Interviewer: The target is a ketosteroid isomerase homolog from Sphingomonadales, and the binder is a nanobody.

Target sequence: MKKYQLSCALLIASLPAATPVAANHAAAEAMAADTRLIIDWGTAWKRHFEAGDTEKLRDMYEPDAVLMANGAPPKTGVDDILEFLGRNKKAGNQVTIDFANEDITIDGKYGYLTARYWMTITPPGARPINVMGRSFLVYKKGDDGRWRLWRDMDNQAPDVRAEDRPGR

Starting nanobody: QVQLVESGGGLVQAGDSLRLSCAASGRTSSLFSMGWFRQAPGKERERVASIYLKYGITDYADSVKGRFTISRDNAKRTLYLQMNTLKPEDTAVYYCAAIARGKPQYWGQGTQVTVSS

Predicted structure:
Amino acid sequence: MKKYQLSCALLIASLPAATPVAANHAAAEAMAADTRLIIDWGTAWKRHFEAGDTEKLRDMYEPDAVLMANGAPPKTGVDDILEFLGRNKKAGNQVTIDFANEDITIDGKYGYLTARYWMTITPPGARPINVMGRSFLVYKKGDDGRWRLWRDMDNQAPDVRAEDRPGR
Amino acid sequence: QVQLVESGGGLVQAGDSLRLSCAASGRTSSLFSMGWFRQAPGKERERVASIYLKYGITDYADSVKGRFTISRDNAKRTLYLQMNTLKPEDTAVYYCAAIARGKPQYWGQGTQVTVSS
Repeated sequence: MKKYQLSCALLIASLPAATPVAANHAAAEAMAADTRLIIDWGTAWKRHFEAGDTEKLRDMYEPDAVLMANGAPPKTGVDDILEFLGRNKKAGNQVTIDFANEDITIDGKYGYLTARYWMTITPPGARPINVMGRSFLVYKKGDDGRWRLWRDMDNQAPDVRAEDRPGR
Repeated sequence: QVQLVESGGGLVQAGDSLRLSCAASGRTSSLFSMGWFRQAPGKERERVASIYLKYGITDYADSVKGRFTISRDNAKRTLYLQMNTLKPEDTAVYYCAAIARGKPQYWGQGTQVTVSS
């Protein structure tokens, strides 16, 4: 038996260790990319909501989305949600809102977000109204790669303090 | 309980760099996100940068994108803000903040950054 056969066999031994690590990195990178998209979704939503530009919000929602605002009946379907979200512009109110995300979890085509919110509504010639609390949001990733809001629930929460607001 | 202590502020000239640090102590394993905020005199506090600790996802205010970099050293439990190409409008008290589920938001006491023309 020739020495070269033993030498070649010993040199070919180490492929498998790299493949599982590369697969785990790819999955983690995909989850990080989806988390980025949901964070950017929130930034865009805030901009459009504060401007009262509800038509730019339409493609940010699932057609069958449900909004469950604290103390109010649910808004079912994107049309009812956008009518509700546009109410301040229709009334001539100024509105600002800020968020602080507490957690974002990706599980396949679903994303789960817990965030604190601070909202100020200022009617024309009247004192501001401040509302704050916690939101729980469920997103779906469509076949087009876009994340859309599917379920939106919030309540007032005493641990969300006015002094913790990011923008003030 | 989490305690946050900022350092690294000072007086610099426009175009200079500074690196801010925020040492976190206490029960830091419960933190989900951290960030840097700033407040100039007579203005409201604004978000500068944030980091979501699970995947290290960063986010920046438009006014600092490309100039500032947030990062975290998990082993040292320290948050950093690298501020490059500083402008006079970056003059503010800079605050470190952190969020844990079910707790009030944690704040540091702040560090002054002054950028002269």

Where do they meet?

Designer: The target's site spans a helix carrying A32, T35, R36 and I39, strands carrying A100 to I104, T114 and R116, and a stretch from D159 to R168. Numbering is sequential along each chain, with no antibody scheme. All structures and outcomes here are computed, not measured.

Interviewer: Binder T58, in CDR2, hydrogen-bonds through its backbone to target R36. True or false: T58K would favor binding.

Designer: False; it is predicted to disfavor binding strongly, and no reliable pose emerges. Lysine could make the same backbone bond, so that contact doesn't explain the loss. T58 stays.

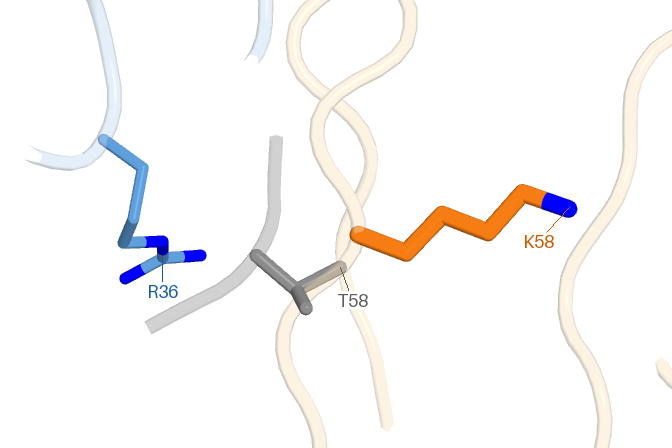
T58K beside target R36, with the old side chain gray, the new one orange and the target blue. Here and below, any dashes link polar atoms that lie close in one sampled model; the description keeps to bonds found in a majority of the models.

Interviewer: The backbone of binder A100, in CDR3, bonds to target R116. Does A100M hurt binding?

Designer: Yes, predicted binding suffers badly, and the nanobody's placement becomes uncertain. The loop may not accommodate a longer side chain, so alanine remains.

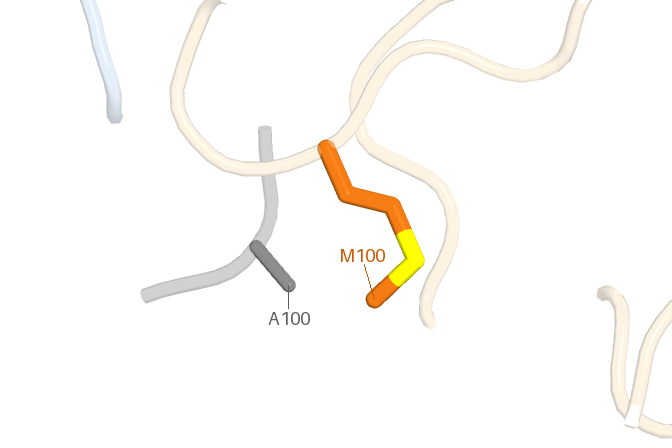
A100M, with no target residue near enough to draw.

Interviewer: Binder Y52, in CDR2, rests against target I39 and N101 and hydrogen-bonds to the latter. Binder P104, in CDR3, touches target R161. Should Y52S with P104Y go forward?

Designer: No; the pair seems to undermine modelled binding severely, leaving no trustworthy pose. Serine probably cannot fill the ring's space, though either substitution could be responsible.

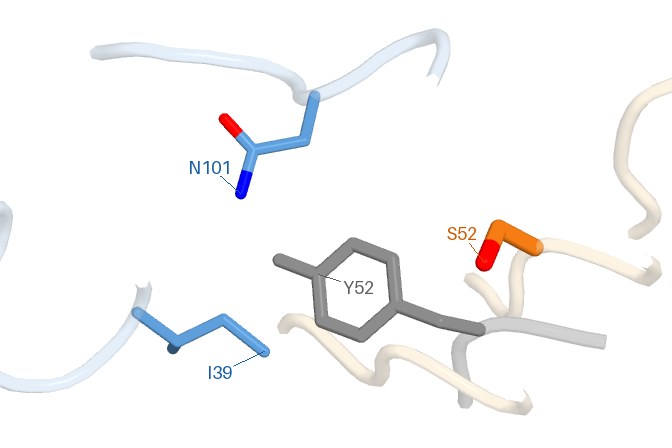
Y52S with target I39 and N101.

Interviewer: Binder I99, in CDR3, lies against target E102. Does the I99R design bind more tightly?

Designer: Yes, it is predicted to, and it becomes the best design so far. R99 contacts target A100. Binder F32 trades target D103 for N101 and R116, and binder K54 bonds to the backbone of target I104, while binder R45 loses its bond to target E163. The gain may come from this wider resettling rather than from the charge.

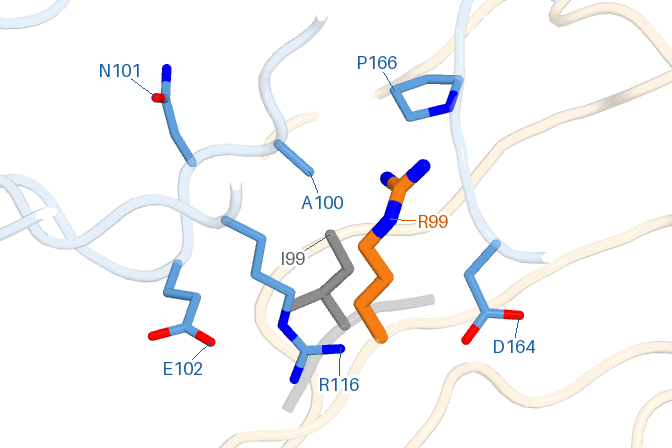
I99R among target A100, N101, E102, R116, D164 and P166.

Interviewer: Binder Y55, in CDR2, touches target M31, A32 and T35, while binder G102, in CDR3, only grazes target R116 and D159. Say whether Y55W with G102F raises binding.

Designer: It does in the prediction, and both carry forward. W55 spans target A32, T35 and I104, while F102 covers target E102, D103 and T114. Larger rings plausibly bury more surface, but neither substitution can take the credit alone.

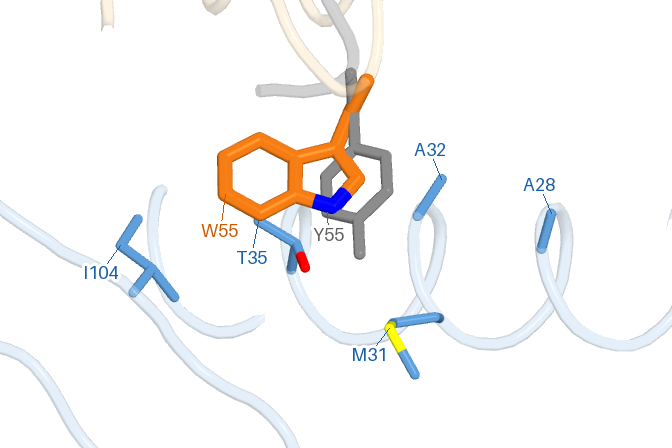
Y55W with target A28, M31, A32, T35 and I104.

Interviewer: Binder F32, in CDR1, lies along target N101 to I104, and binder Y52 meets target I39 and N101. Summarise the consequence of F32I with Y52T.

Designer: Greatly reduced predicted binding, with no dependable pose. Short, branched side chains probably cannot replace two broad rings, so both aromatics stay.

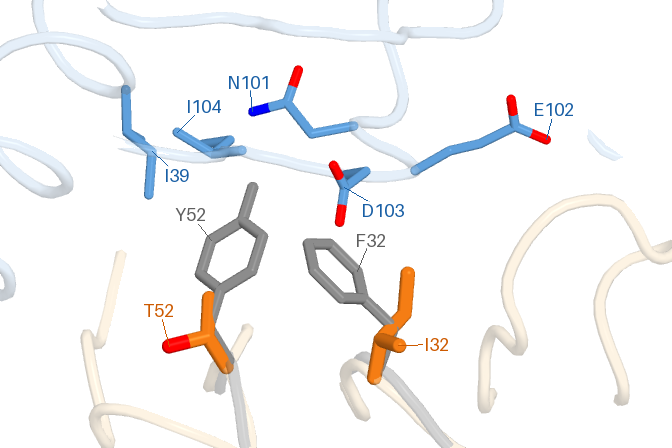
F32I and Y52T with target I39 and N101 to I104.

Interviewer: Binder Y52 still bonds to target N101, and the binder's T58 backbone to target R36. True or false: Y52R with T58V would favor binding.

Designer: False; binding is expected to fall sharply, and neither is kept. No convincing complex shows why. Flexible arginine may replace the ring poorly, but valine's share is unknown.

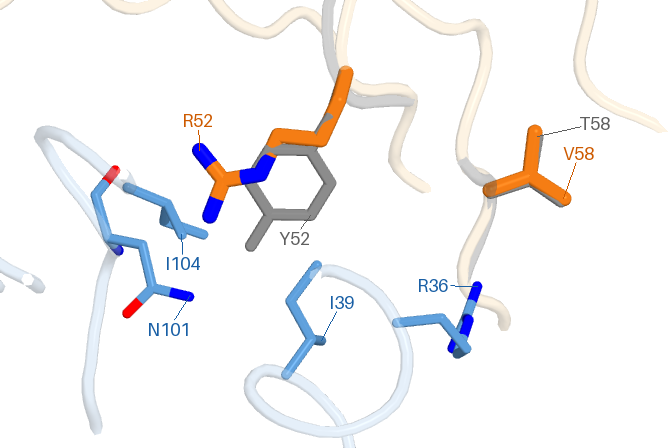
Y52R and T58V laid onto the earlier pose, with target R36, I39, N101 and I104.

Interviewer: Binder P104 now only brushes target R116, R161 and D164. Does P104V hurt binding?

Designer: Yes, modelled binding suffers, even though valine settles against target R161. Proline restricts the backbone and may help shape CDR3. It stays.

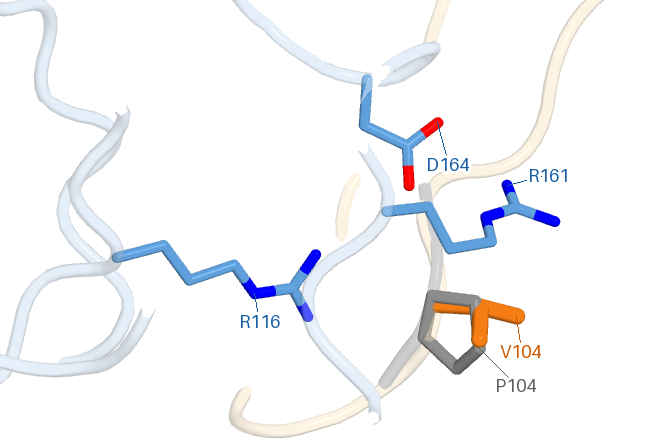
P104V near target R116, R161 and D164.

Interviewer: Binder Q105, in CDR3, touches target D164 and bonds through its backbone to target R161. Should Q105N go forward?

Designer: Yes; it seems to boost predicted binding and joins the best design so far. N105 keeps those contacts, adding a backbone bond to target D164 and a hydrogen bond to target R116, which loses its bond to binder K103. The shorter side chain probably positions its amide better.

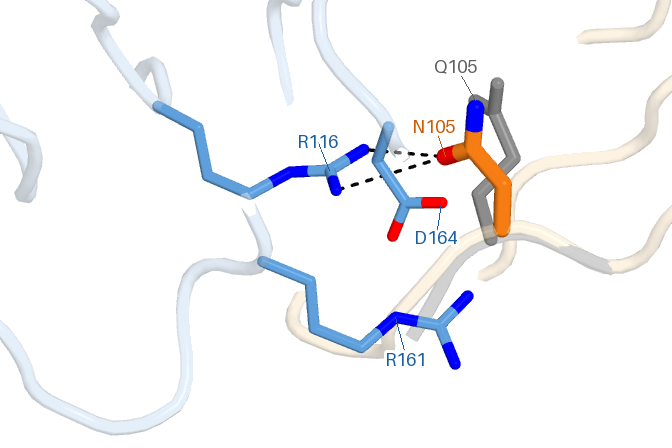
Q105N with target R116, R161 and D164.

Interviewer: Binder R99 touches target A100 and bonds to the target's N101 backbone, close to positively charged target R116. Binder F32 still lines that strand. Does F32I with R99Y bind more tightly?

Designer: No; computed binding is much weaker, and both are dropped. Y99 hydrogen-bonds to target E102 and R116, but I32 reaches only target E102. Lost strand coverage may outweigh the new bonds, or tyrosine may itself fit poorly.

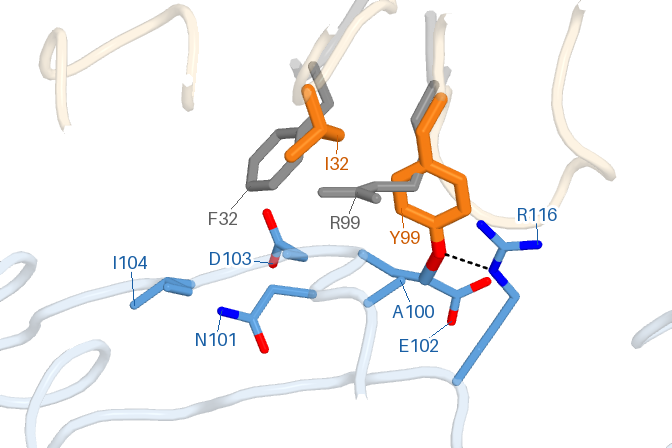
R99Y and F32I with target A100 to I104 and R116.

Interviewer: Binder Y52 leans on target I39, and both it and binder R99 bond to target N101. Say whether Y52H with R99A raises binding.

Designer: It doesn't; it lowers predicted binding steeply, leaving the pose unresolved. Shrinking both side chains may strip support from around target N101. Neither is adopted.

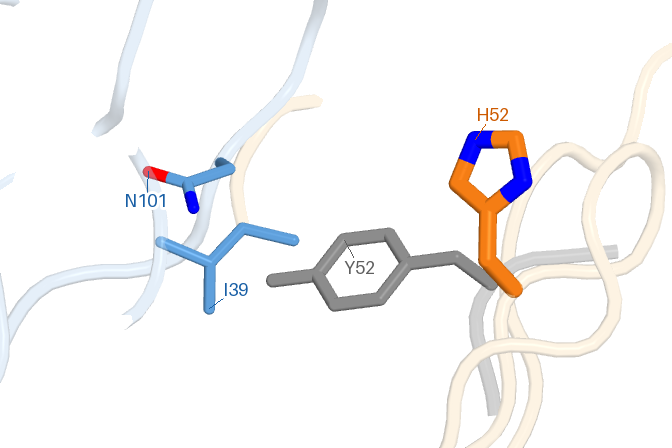
Y52H laid onto the earlier pose, with target I39 and N101.

Interviewer: Binder F102 rests on target E102 and T114, and binder Y52 on target I39 and N101. What is the consequence of Y52K with F102N?

Designer: Much reduced modelled binding, without a credible pose. Exchanging two rings for polar side chains likely sacrifices packing, so the rings remain.

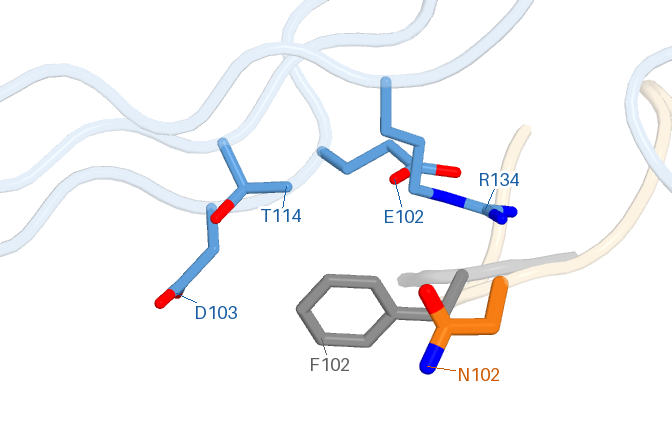
F102N laid onto the earlier pose, with target E102, D103, T114 and R134.

Interviewer: Binder R101, in CDR3, forms a salt bridge with target D103, while binder R99 sits by target A100, N101 and R116. True or false: R99L with R101K would favor binding.

Designer: True, as predicted, and this becomes the best design so far. L99 lies against target E102, and K101 preserves the salt bridge. Removing a positive charge near target R116 may relieve repulsion, although the two substitutions aren't separated.

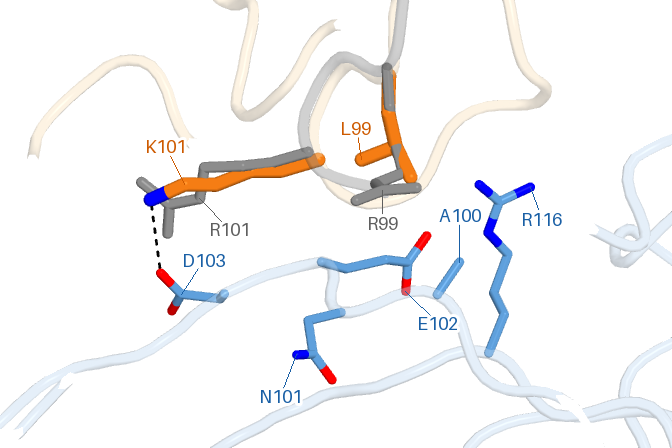
R99L and R101K with target A100 to D103 and R116.

Interviewer: Binder F32 covers target N101 to I104, and binder Y52 contacts target I39 and N101. Does F32R with Y52K hurt binding?

Designer: Yes, predicted binding suffers heavily, with no clear docking arrangement. Despite the strand's acidic residues, positive charges seem a poor exchange for these rings. Both substitutions are discarded.

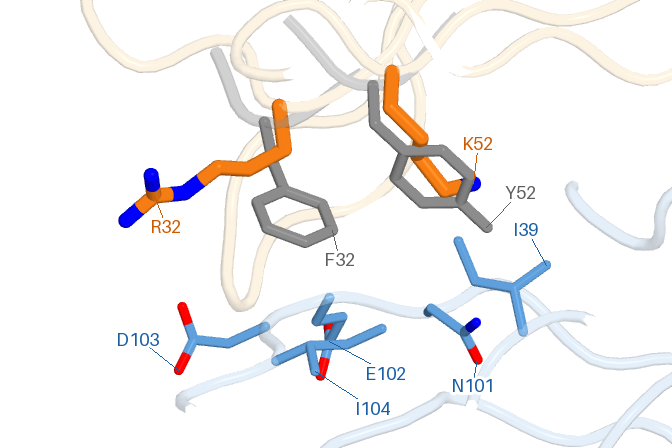
F32R and Y52K with target I39 and N101 to I104.

Interviewer: Binder L99 touches target E102. Should L99F go forward?

Designer: No; it seems to undermine computed binding. F99 contacts target A100 and P166 instead. Binder R45 finds new backbone partners, but binder R47 loses packing against target P166, and binder W55 against target I104. The ring may nudge the interface out of its better fit.

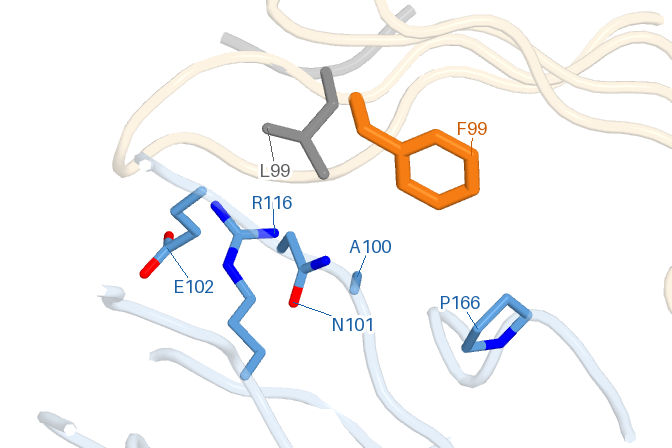
L99F with target A100, N101, E102, R116 and P166.

Interviewer: Binder K101 pairs with target D103, and binder F102 covers target E102 and T114. Does K101R with F102L bind more tightly?

Designer: No; predicted binding is weaker, so neither stays. R101 touches target D103 without the salt bridge. L102 retains a backbone bond to target E102, but its packing shifts to target R134. Either change could matter, though arginine makes that bridge in earlier designs.

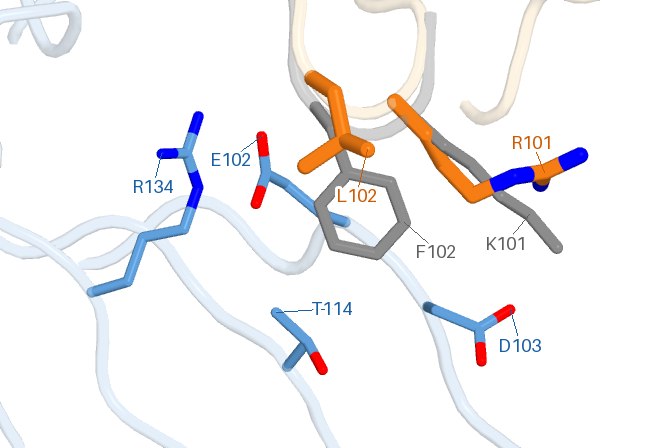
F102L and K101R with target E102, D103, T114 and R134.

Interviewer: Binder I57, in CDR2, sits against target T35, R36 and I39, with binder F102 still on target E102 and T114. Say whether I57F with F102I raises binding.

Designer: It doesn't; modelled binding drops greatly, and the pair is left out. F57 adds target A32, and binder D59 gains a salt bridge to target R36. However, I102 keeps only its backbone bond to target E102, and packing on target I104 and P166 thins. Those losses may outweigh the additions.

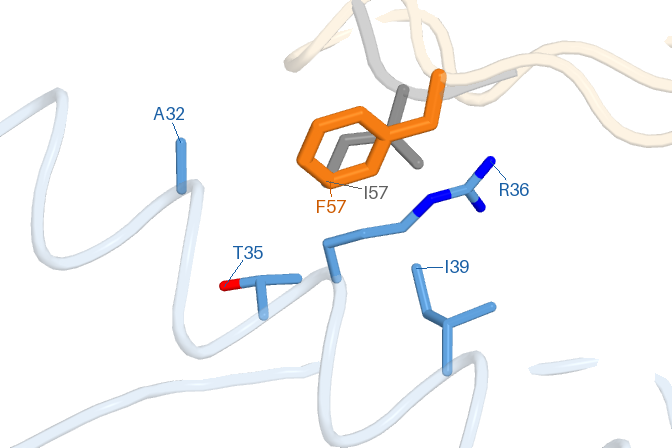
I57F with target A32, T35, R36 and I39.

Interviewer: Binder K101 bridges to target D103, and binder P104 touches target R161. Summarise the consequence of K101Y with P104E.

Designer: Sharply reduced predicted binding and no reliable pose, so neither is retained. Tyrosine cannot form the salt bridge, and losing proline may loosen the loop.

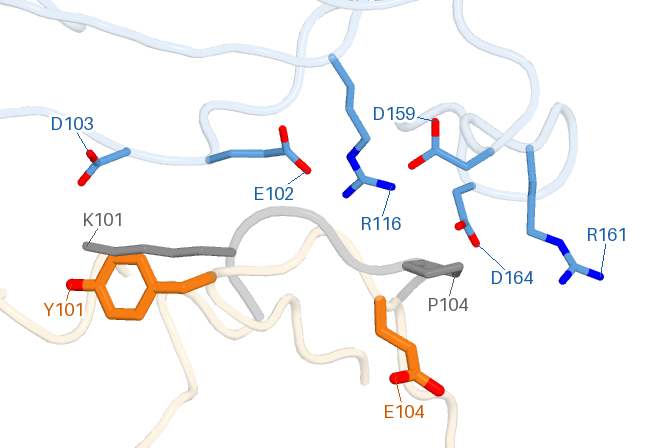
K101Y and P104E laid onto the earlier pose, with target E102, D103, R116, D159, R161 and D164.

Interviewer: Which design is best overall?

Designer: The one carrying Y55W, I99L, R101K, G102F and Q105N. It is predicted to bind far better than the start, with a confidently modelled interface.

Final sequence: QVQLVESGGGLVQAGDSLRLSCAASGRTSSLFSMGWFRQAPGKERERVASIYLKWGITDYADSVKGRFTISRDNAKRTLYLQMNTLKPEDTAVYYCAALAKFKPNYWGQGTQVTVSS

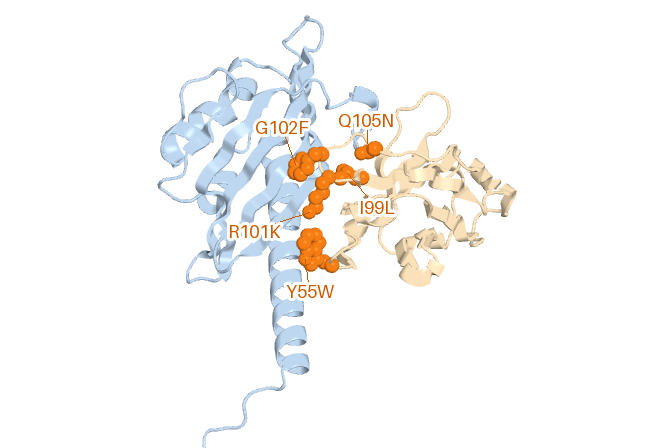
The final complex, with the target pale blue, the binder pale orange and side chains that differ from the start as orange spheres.

Interviewer: What does this target want from a binder?

Designer: The predictions favor aromatic coverage of the target's strands by binder F32 and F102, with binder Y52, W55 and I57 against the helix. In CDR3, they favor leucine at 99 together with lysine at 101 facing target D103, and a short amide at 105 bonding to target R116. The binder's framework contributes too: F37 and R47 meet target P166, while R45 and W107 bond to target E163 and D164, respectively.

They disfavor lysine at binder position 58, methionine at 100, phenylalanine at 99 and replacing P104. Every design that replaces binder F32, Y52 or F102 is also predicted to bind less well, though always alongside another substitution. Avoid trading that ring packing for charge or for extra contacts elsewhere.